Designing a minibinder against a Megasphaera LysM protein

The target is the LysM peptidoglycan-binding domain-containing protein from Megasphaera.

Target sequence: MTLKKWAILVSVSALAGVAWGYCENQLKEKPTAPTVHVVEEGETVWSLARPIADRRGEDIRDTICQLMADNDIGIDAVIYPGQKIVIK

Starting binder sequence: SSLSMKKRRRVMRRLRPLIEEMVRKIAKKLRKLGPKGKKEAAINAAMDKVFARYVPRLLKAMGPDVDSPEAANEFLDLAYGTAKNQVKKALA

Modelled complex:
């Protein structure tokens, strides 16, 4: 990974944090019913979080945080095929 | 990302000491604010400030298994979300 690539990543992350905080507040006030997702082969916490974050208009990092909290997912972010993931 | 689950677990193991170090620093900062430090905005501000300082170390710790910027972004997102969850647990 070159120095240019990681410098770009750092810059984008800092700006995105402020914008997503505002949008998150506007969207979180409209709760939907919880669902249960059964993990499929090849899925990760990140790949599950991406479409949820997009649907809610929130920062994927907050979606990951909430998924891990709601499902007691450990610091290693490991999930297994067949595991039931609650999506609130 | 095309990384195997074995490689992904290896990367997260490398990031864990840095994640734990960040969590301790962020929780320490937030505890000094008393009840205000439990508010989402305070948590996000402390997270953003400390996490930005750790990004170069996180990228270096990912090692050769992470060979694309897309994969690096995924691990940075995971590291942030994991750290925030751990900070909230530490403040509870």

All structures and changes in binding described here are computed predictions, not laboratory measurements.

1. The first step makes the substitution P56F, and the predicted effect is strongly negative. Binder P56, in helix 2, has no lasting contact with the target, yet with phenylalanine there the binder can no longer be placed reliably. Lost contacts cannot explain this; the larger ring may disturb the binder's own shape. The starting design remains the incumbent, the best design so far.

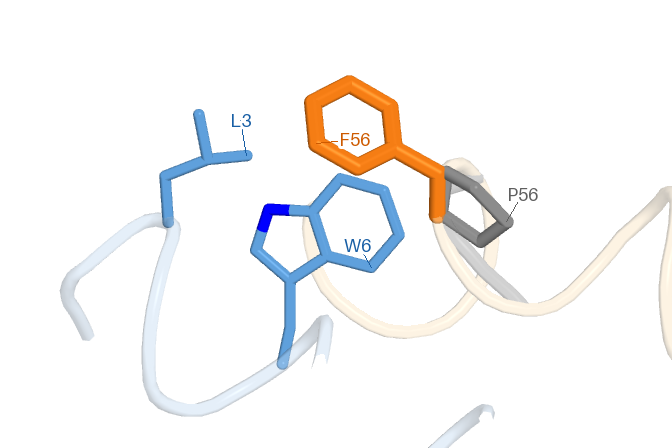
P56F near target L3 and W6, with the old side chain in gray, the new one in orange and the target's residues in blue. In every panel, a dashed line is a polar contact in that particular model; only those that persist from model to model count as bonds in the text.

2. R9Y is predicted to be very harmful. Binder R9, in helix 1, rests against target V78, whereas the tyrosine variant yields no dependable model of the complex. A rigid aromatic ring may be a poor substitute for a flexible, charged chain here. R9 stays.

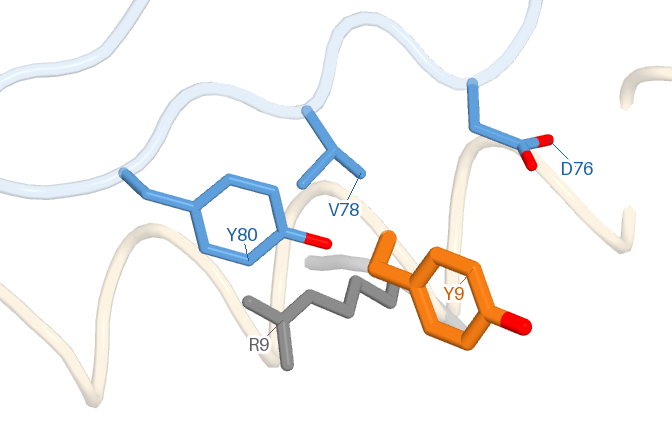
R9Y with target D76, V78 and Y80.

3. Q86E is predicted to be helpful. In helix 3, binder Q86 makes no consistent contact, while the glutamate settles against target I75. No salt bridge appears, so the gain may come from how the side chain sits, though the contact alone does not establish this. Q86E is carried forward.

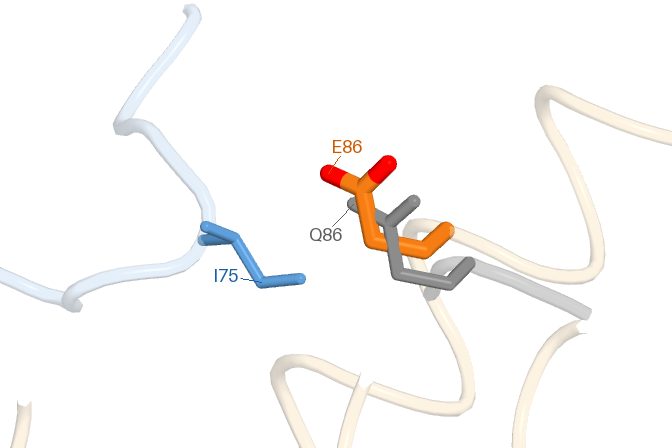
Q86E beside target I75.

4. For L78P+Y80N, the predicted effect is strongly negative. In the incumbent, binder L78 lies against the hydrophobic target residues V45, W46 and I64, and binder Y80 against target R61. The variant has no trustworthy placement. Proline probably disrupts helix 3, and asparagine offers less packing surface than tyrosine, but their effects cannot be separated. Neither is kept.

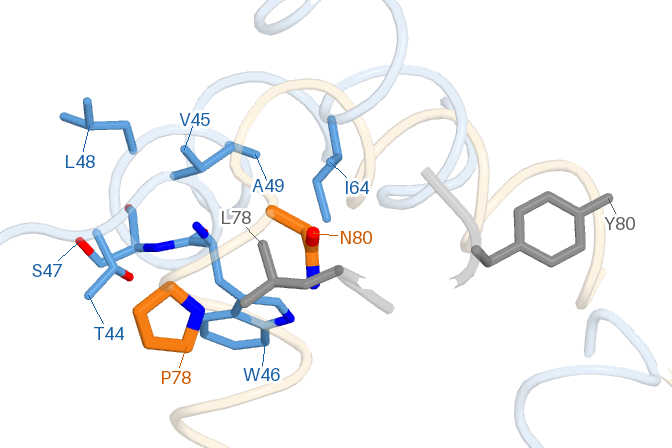
L78P+Y80N with target residues including V45, W46 and I64.

5. M12Q has a positive predicted effect. Binder M12, in helix 1, leans on target D76. Glutamine preserves that contact and adds a hydrogen bond to the backbone of target I75, a plausible benefit of placing an amide on a chain of similar length. Elsewhere, binder M5 gains packing against target G42 and binder R16 against target D76, while binder L78 trades target W46 and I64 for A77. M12Q joins Q86E in the incumbent.

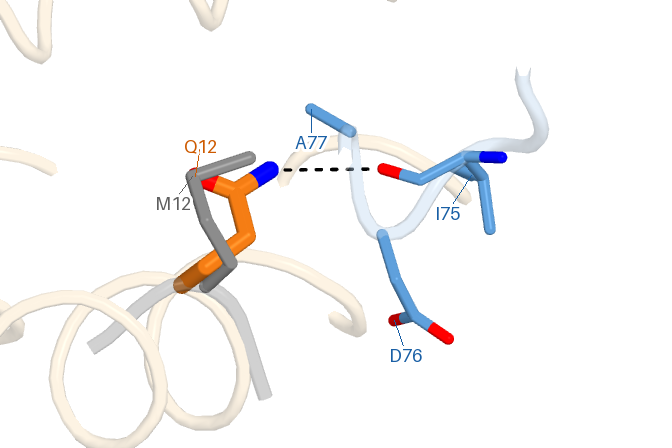
M12Q with target I75, D76 and A77.

6. S2N is predicted to be harmless, though it brings no gain. Binder position 2 lies in a loop at the start of the chain, where neither serine nor asparagine engages the target consistently. Exchanging small polar residues away from the interface would be expected to matter little. The incumbent keeps S2.

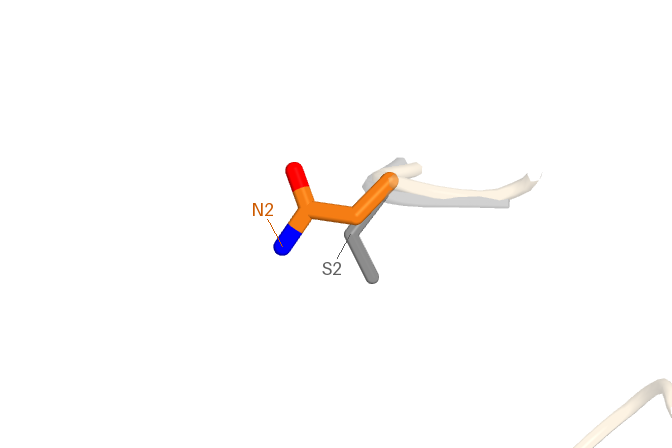
S2N, with no target residue close enough to be drawn.

7. With D77W, the predicted effect is negative. Binder D77, in helix 3, touches target W46, I60 and R61 and forms a hydrogen bond with W46. Tryptophan touches the same residues but loses the bond. This suggests that a hydrogen-bond acceptor is worth more here than extra nonpolar surface. The substitution is dropped.

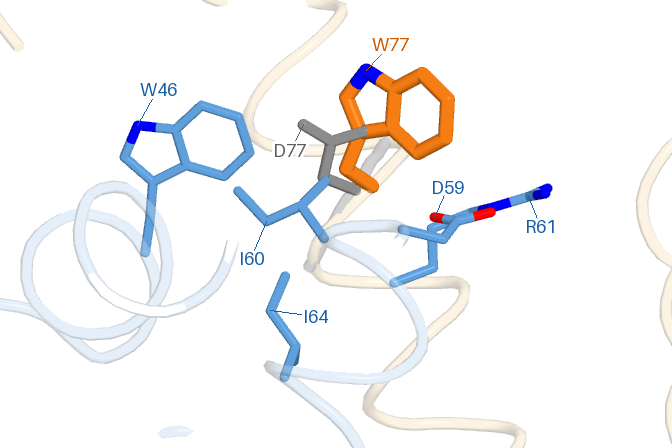
D77W among target W46, D59, I60, R61 and I64.

8. N85R is predicted to be harmful. Binder N85, in helix 3, sits against target C65, M68 and A69. Arginine retains these neighbours and adds a salt bridge to target D72, so the contacts do not account for the decline. Perhaps holding a charge beside this largely nonpolar patch costs more than the bridge returns. The incumbent is unchanged.

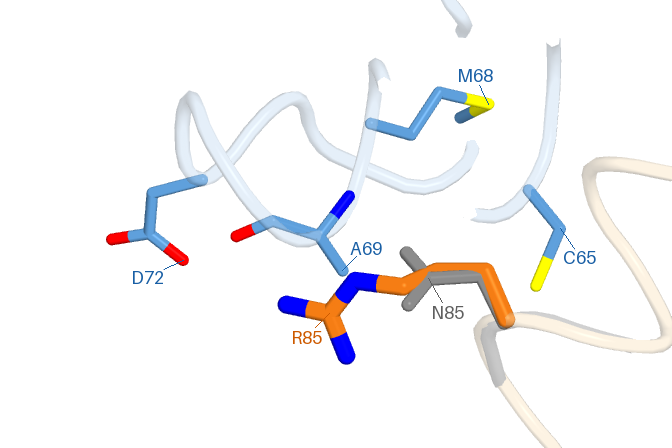
N85R with target C65, M68, A69 and D72.

9. E86Q restores the starting residue, and its predicted effect is negative. This time both glutamate and glutamine reach target I75, and binder E20 also comes into contact with it. The outcome agrees with step 3, but it shows that simply touching I75 does not explain the advantage of glutamate. E86 stays.

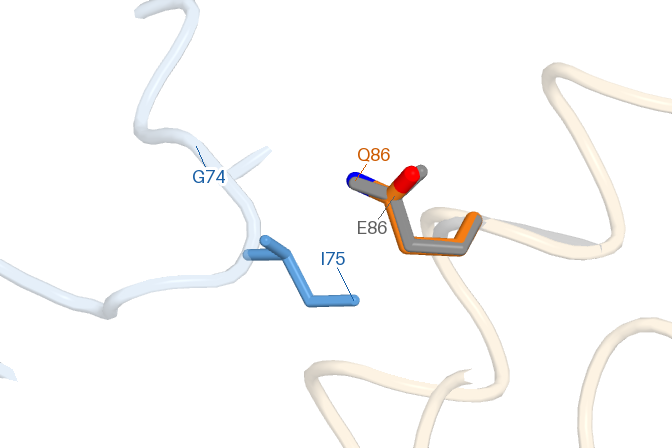
E86Q beside target G74 and I75.

10. For E86V, the predicted effect is neutral. Valine meets target I75 as glutamate does, and binder L78 regains its contact with target I64. A negative charge therefore seems unnecessary at binder position 86, where a small hydrophobic side chain may do equally well by suiting the neighbouring isoleucine. Without a clear gain, the incumbent retains E86.

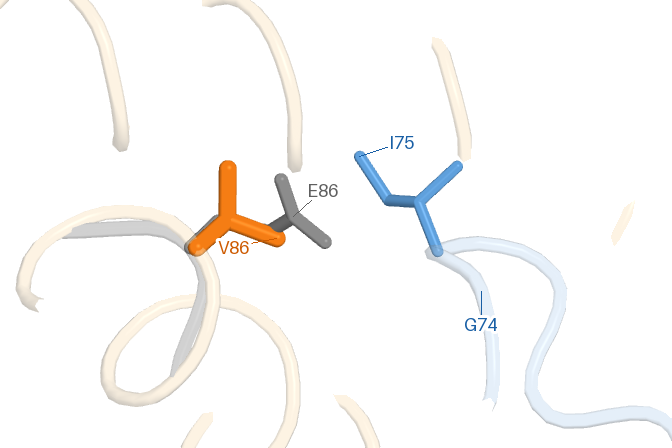
E86V beside target G74 and I75.

11. L78Y is predicted to be very harmful. Binder L78 now nestles against target V45 and A77, and with tyrosine no convincing arrangement of the complex emerges. The likely reason is that this nonpolar site fits leucine but cannot take a longer ring with a polar tip. Step 4 is consistent with a need for leucine, although it also altered another position. L78 is retained.

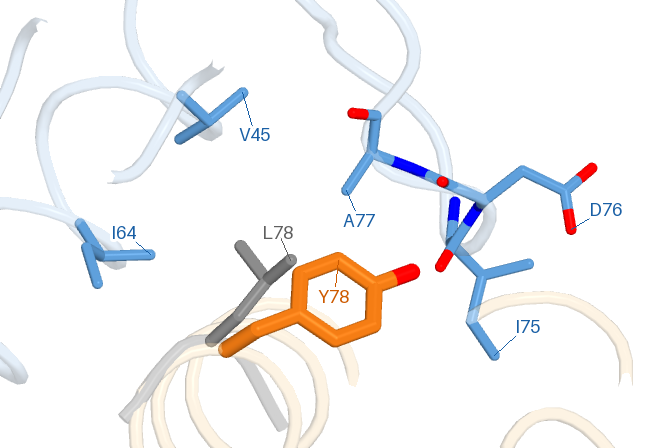
L78Y among target V45, I64, I75, D76 and A77.

12. Q12G has a strongly negative predicted effect. Binder Q12 hydrogen-bonds to the backbone of target I75 and rests on D76, whereas glycine only grazes them. The binder also shifts: its M5 leaves target G42 and T44 for target V78 and Y80, its R9 forms a hydrogen bond with target Y80, and its D77 loses target I60. Glutamine thus appears to help hold helix 1 in position, and glycine may also loosen the helix itself. Q12 stays.

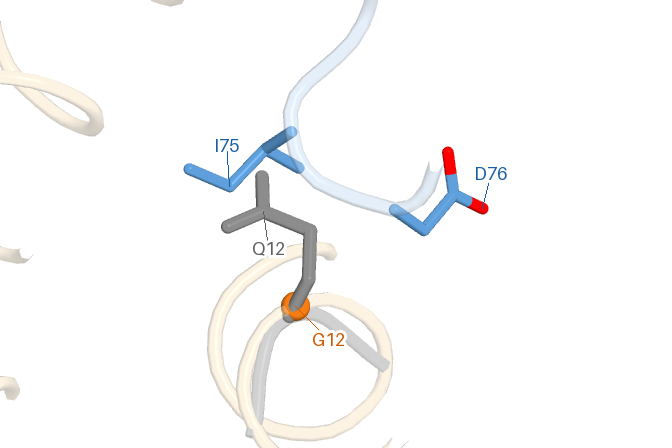
Q12G with target I75 and D76.

13. G81Y+E86L is predicted to be very harmful. In helix 3, binder G81 lies just within reach of target R61, I64 and C65, and binder E86 contacts target I75. The variant cannot be positioned with confidence. Since valine is tolerated at position 86, suspicion falls on the tyrosine, which may not fit where glycine lets the helices approach closely. No variant isolates either substitution, however, and both are discarded.

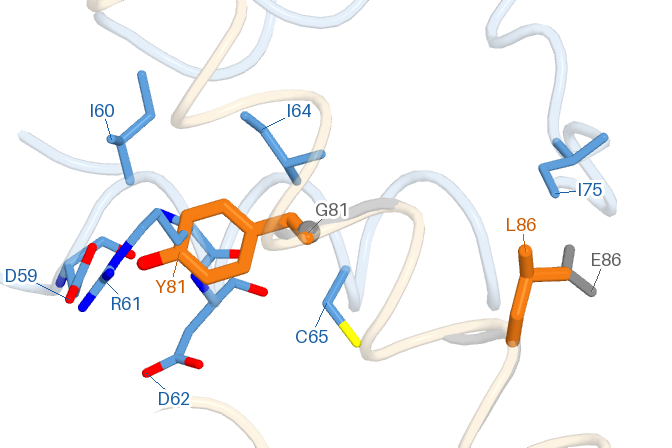
G81Y+E86L with target residues including R61, I64, C65 and I75.

14. For D77E+N85Y, the predicted effect is positive. Binder E77 keeps the hydrogen bond to target W46 and the contacts with I60 and R61, though it no longer packs against W46. Binder Y85 still covers target C65, M68 and A69 and adds a hydrogen bond to D72. Its ring may suit the nonpolar patch while its hydroxyl reaches the aspartate, without the charge that arginine brings in step 8. The credit belongs to the pair, as neither is tested alone, and both enter the incumbent.

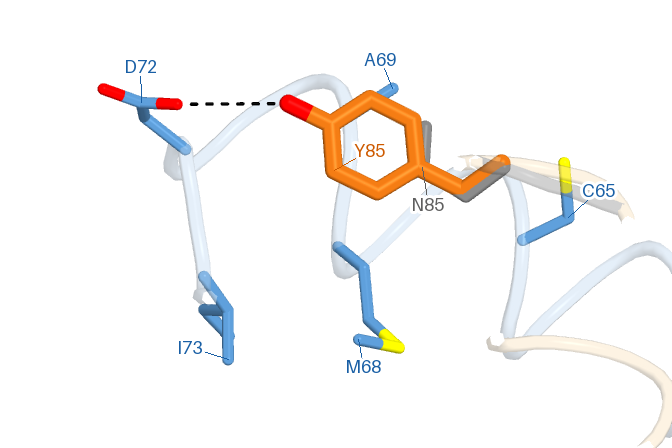
N85Y with target C65, M68, A69, D72 and I73.

15. P69D is predicted to be harmless, with no real gain. Binder P69, in helix 3, only brushes target W6 and V10, and aspartate makes no persistent contact. Elsewhere, binder R9 comes to rest against target Y80. The proline seems to contribute little to the interface, and the incumbent stands.

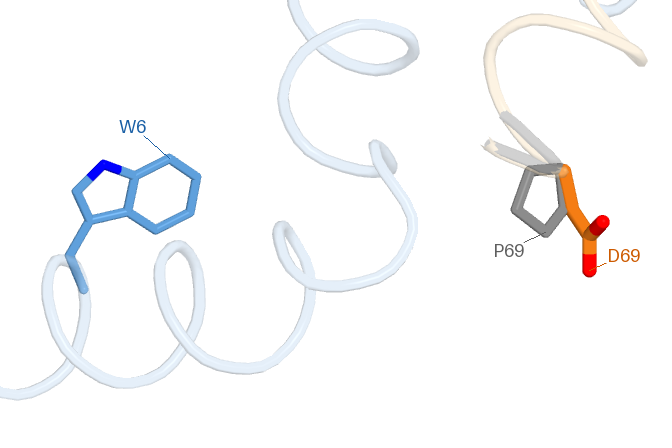
P69D near target W6.

16. N44D has a neutral predicted effect. Binder N44, in helix 2, has no regular partner on the target, while aspartate brings a negative charge close to target D62. Like charges should repel, but any penalty is too small to show, perhaps because water screens them. N44 stays.

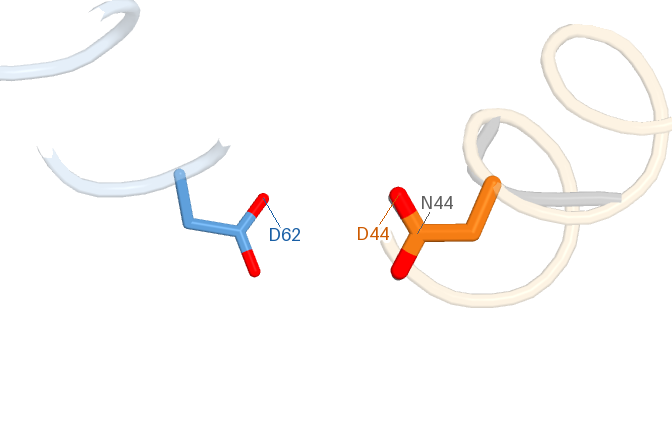
N44D near target D62.

The best design overall is the incumbent from step 14, which carries M12Q+D77E+N85Y+Q86E. It is predicted to bind far better than the starting design, and its interface is modelled with confidence.

Final binder sequence: SSLSMKKRRRVQRRLRPLIEEMVRKIAKKLRKLGPKGKKEAAINAAMDKVFARYVPRLLKAMGPDVDSPEAANEFLELAYGTAKYEVKKALA

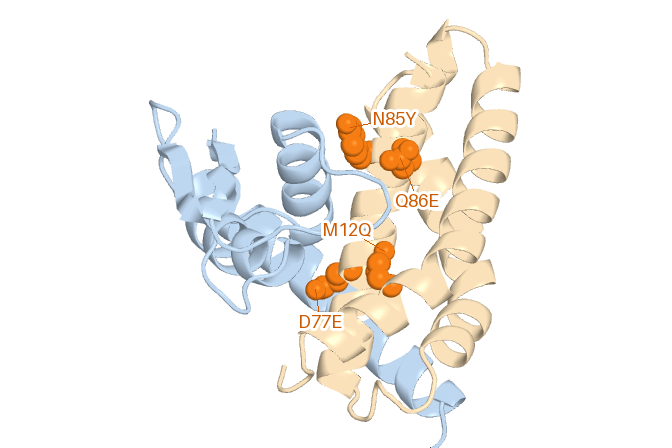
The final complex, with the target in pale blue, the binder in pale orange and the side chains that differ from the start as orange spheres.

The predictions favor a binder whose helix 3 carries most of the interface. At binder position 77 they favor an acidic residue that accepts a hydrogen bond from target W46, and at 78 a leucine against target V45 and A77. Position 81 probably needs to stay small. Tyrosine at 85, favored in combination with E77, spans target C65, M68 and A69 and reaches D72. At 86, beside target I75, glutamate and valine do about equally well, while glutamine does less well than glutamate. Binder Y80 against target R61, binder T82 against target M68 and I75, and a salt bridge from binder K84 to target D62 extend this face, though none is tested alone.

From helix 1, the predictions favor glutamine at position 12, against target D76, although its hydrogen bond to the I75 backbone is not evident in the final model. Binder R16 and I19, both untested, flank target I75, and R16 also forms a salt bridge with target D76.

The predictions disfavor the aromatic substitutions tried at binder positions 9, 56, 77 and 78, glycine at 12, arginine at 85 and, probably, proline in the middle of helix 3. Overall, they favor side chains that preserve the close fit to the target's nonpolar patches while offering hydrogen bonds to the polar groups beside them.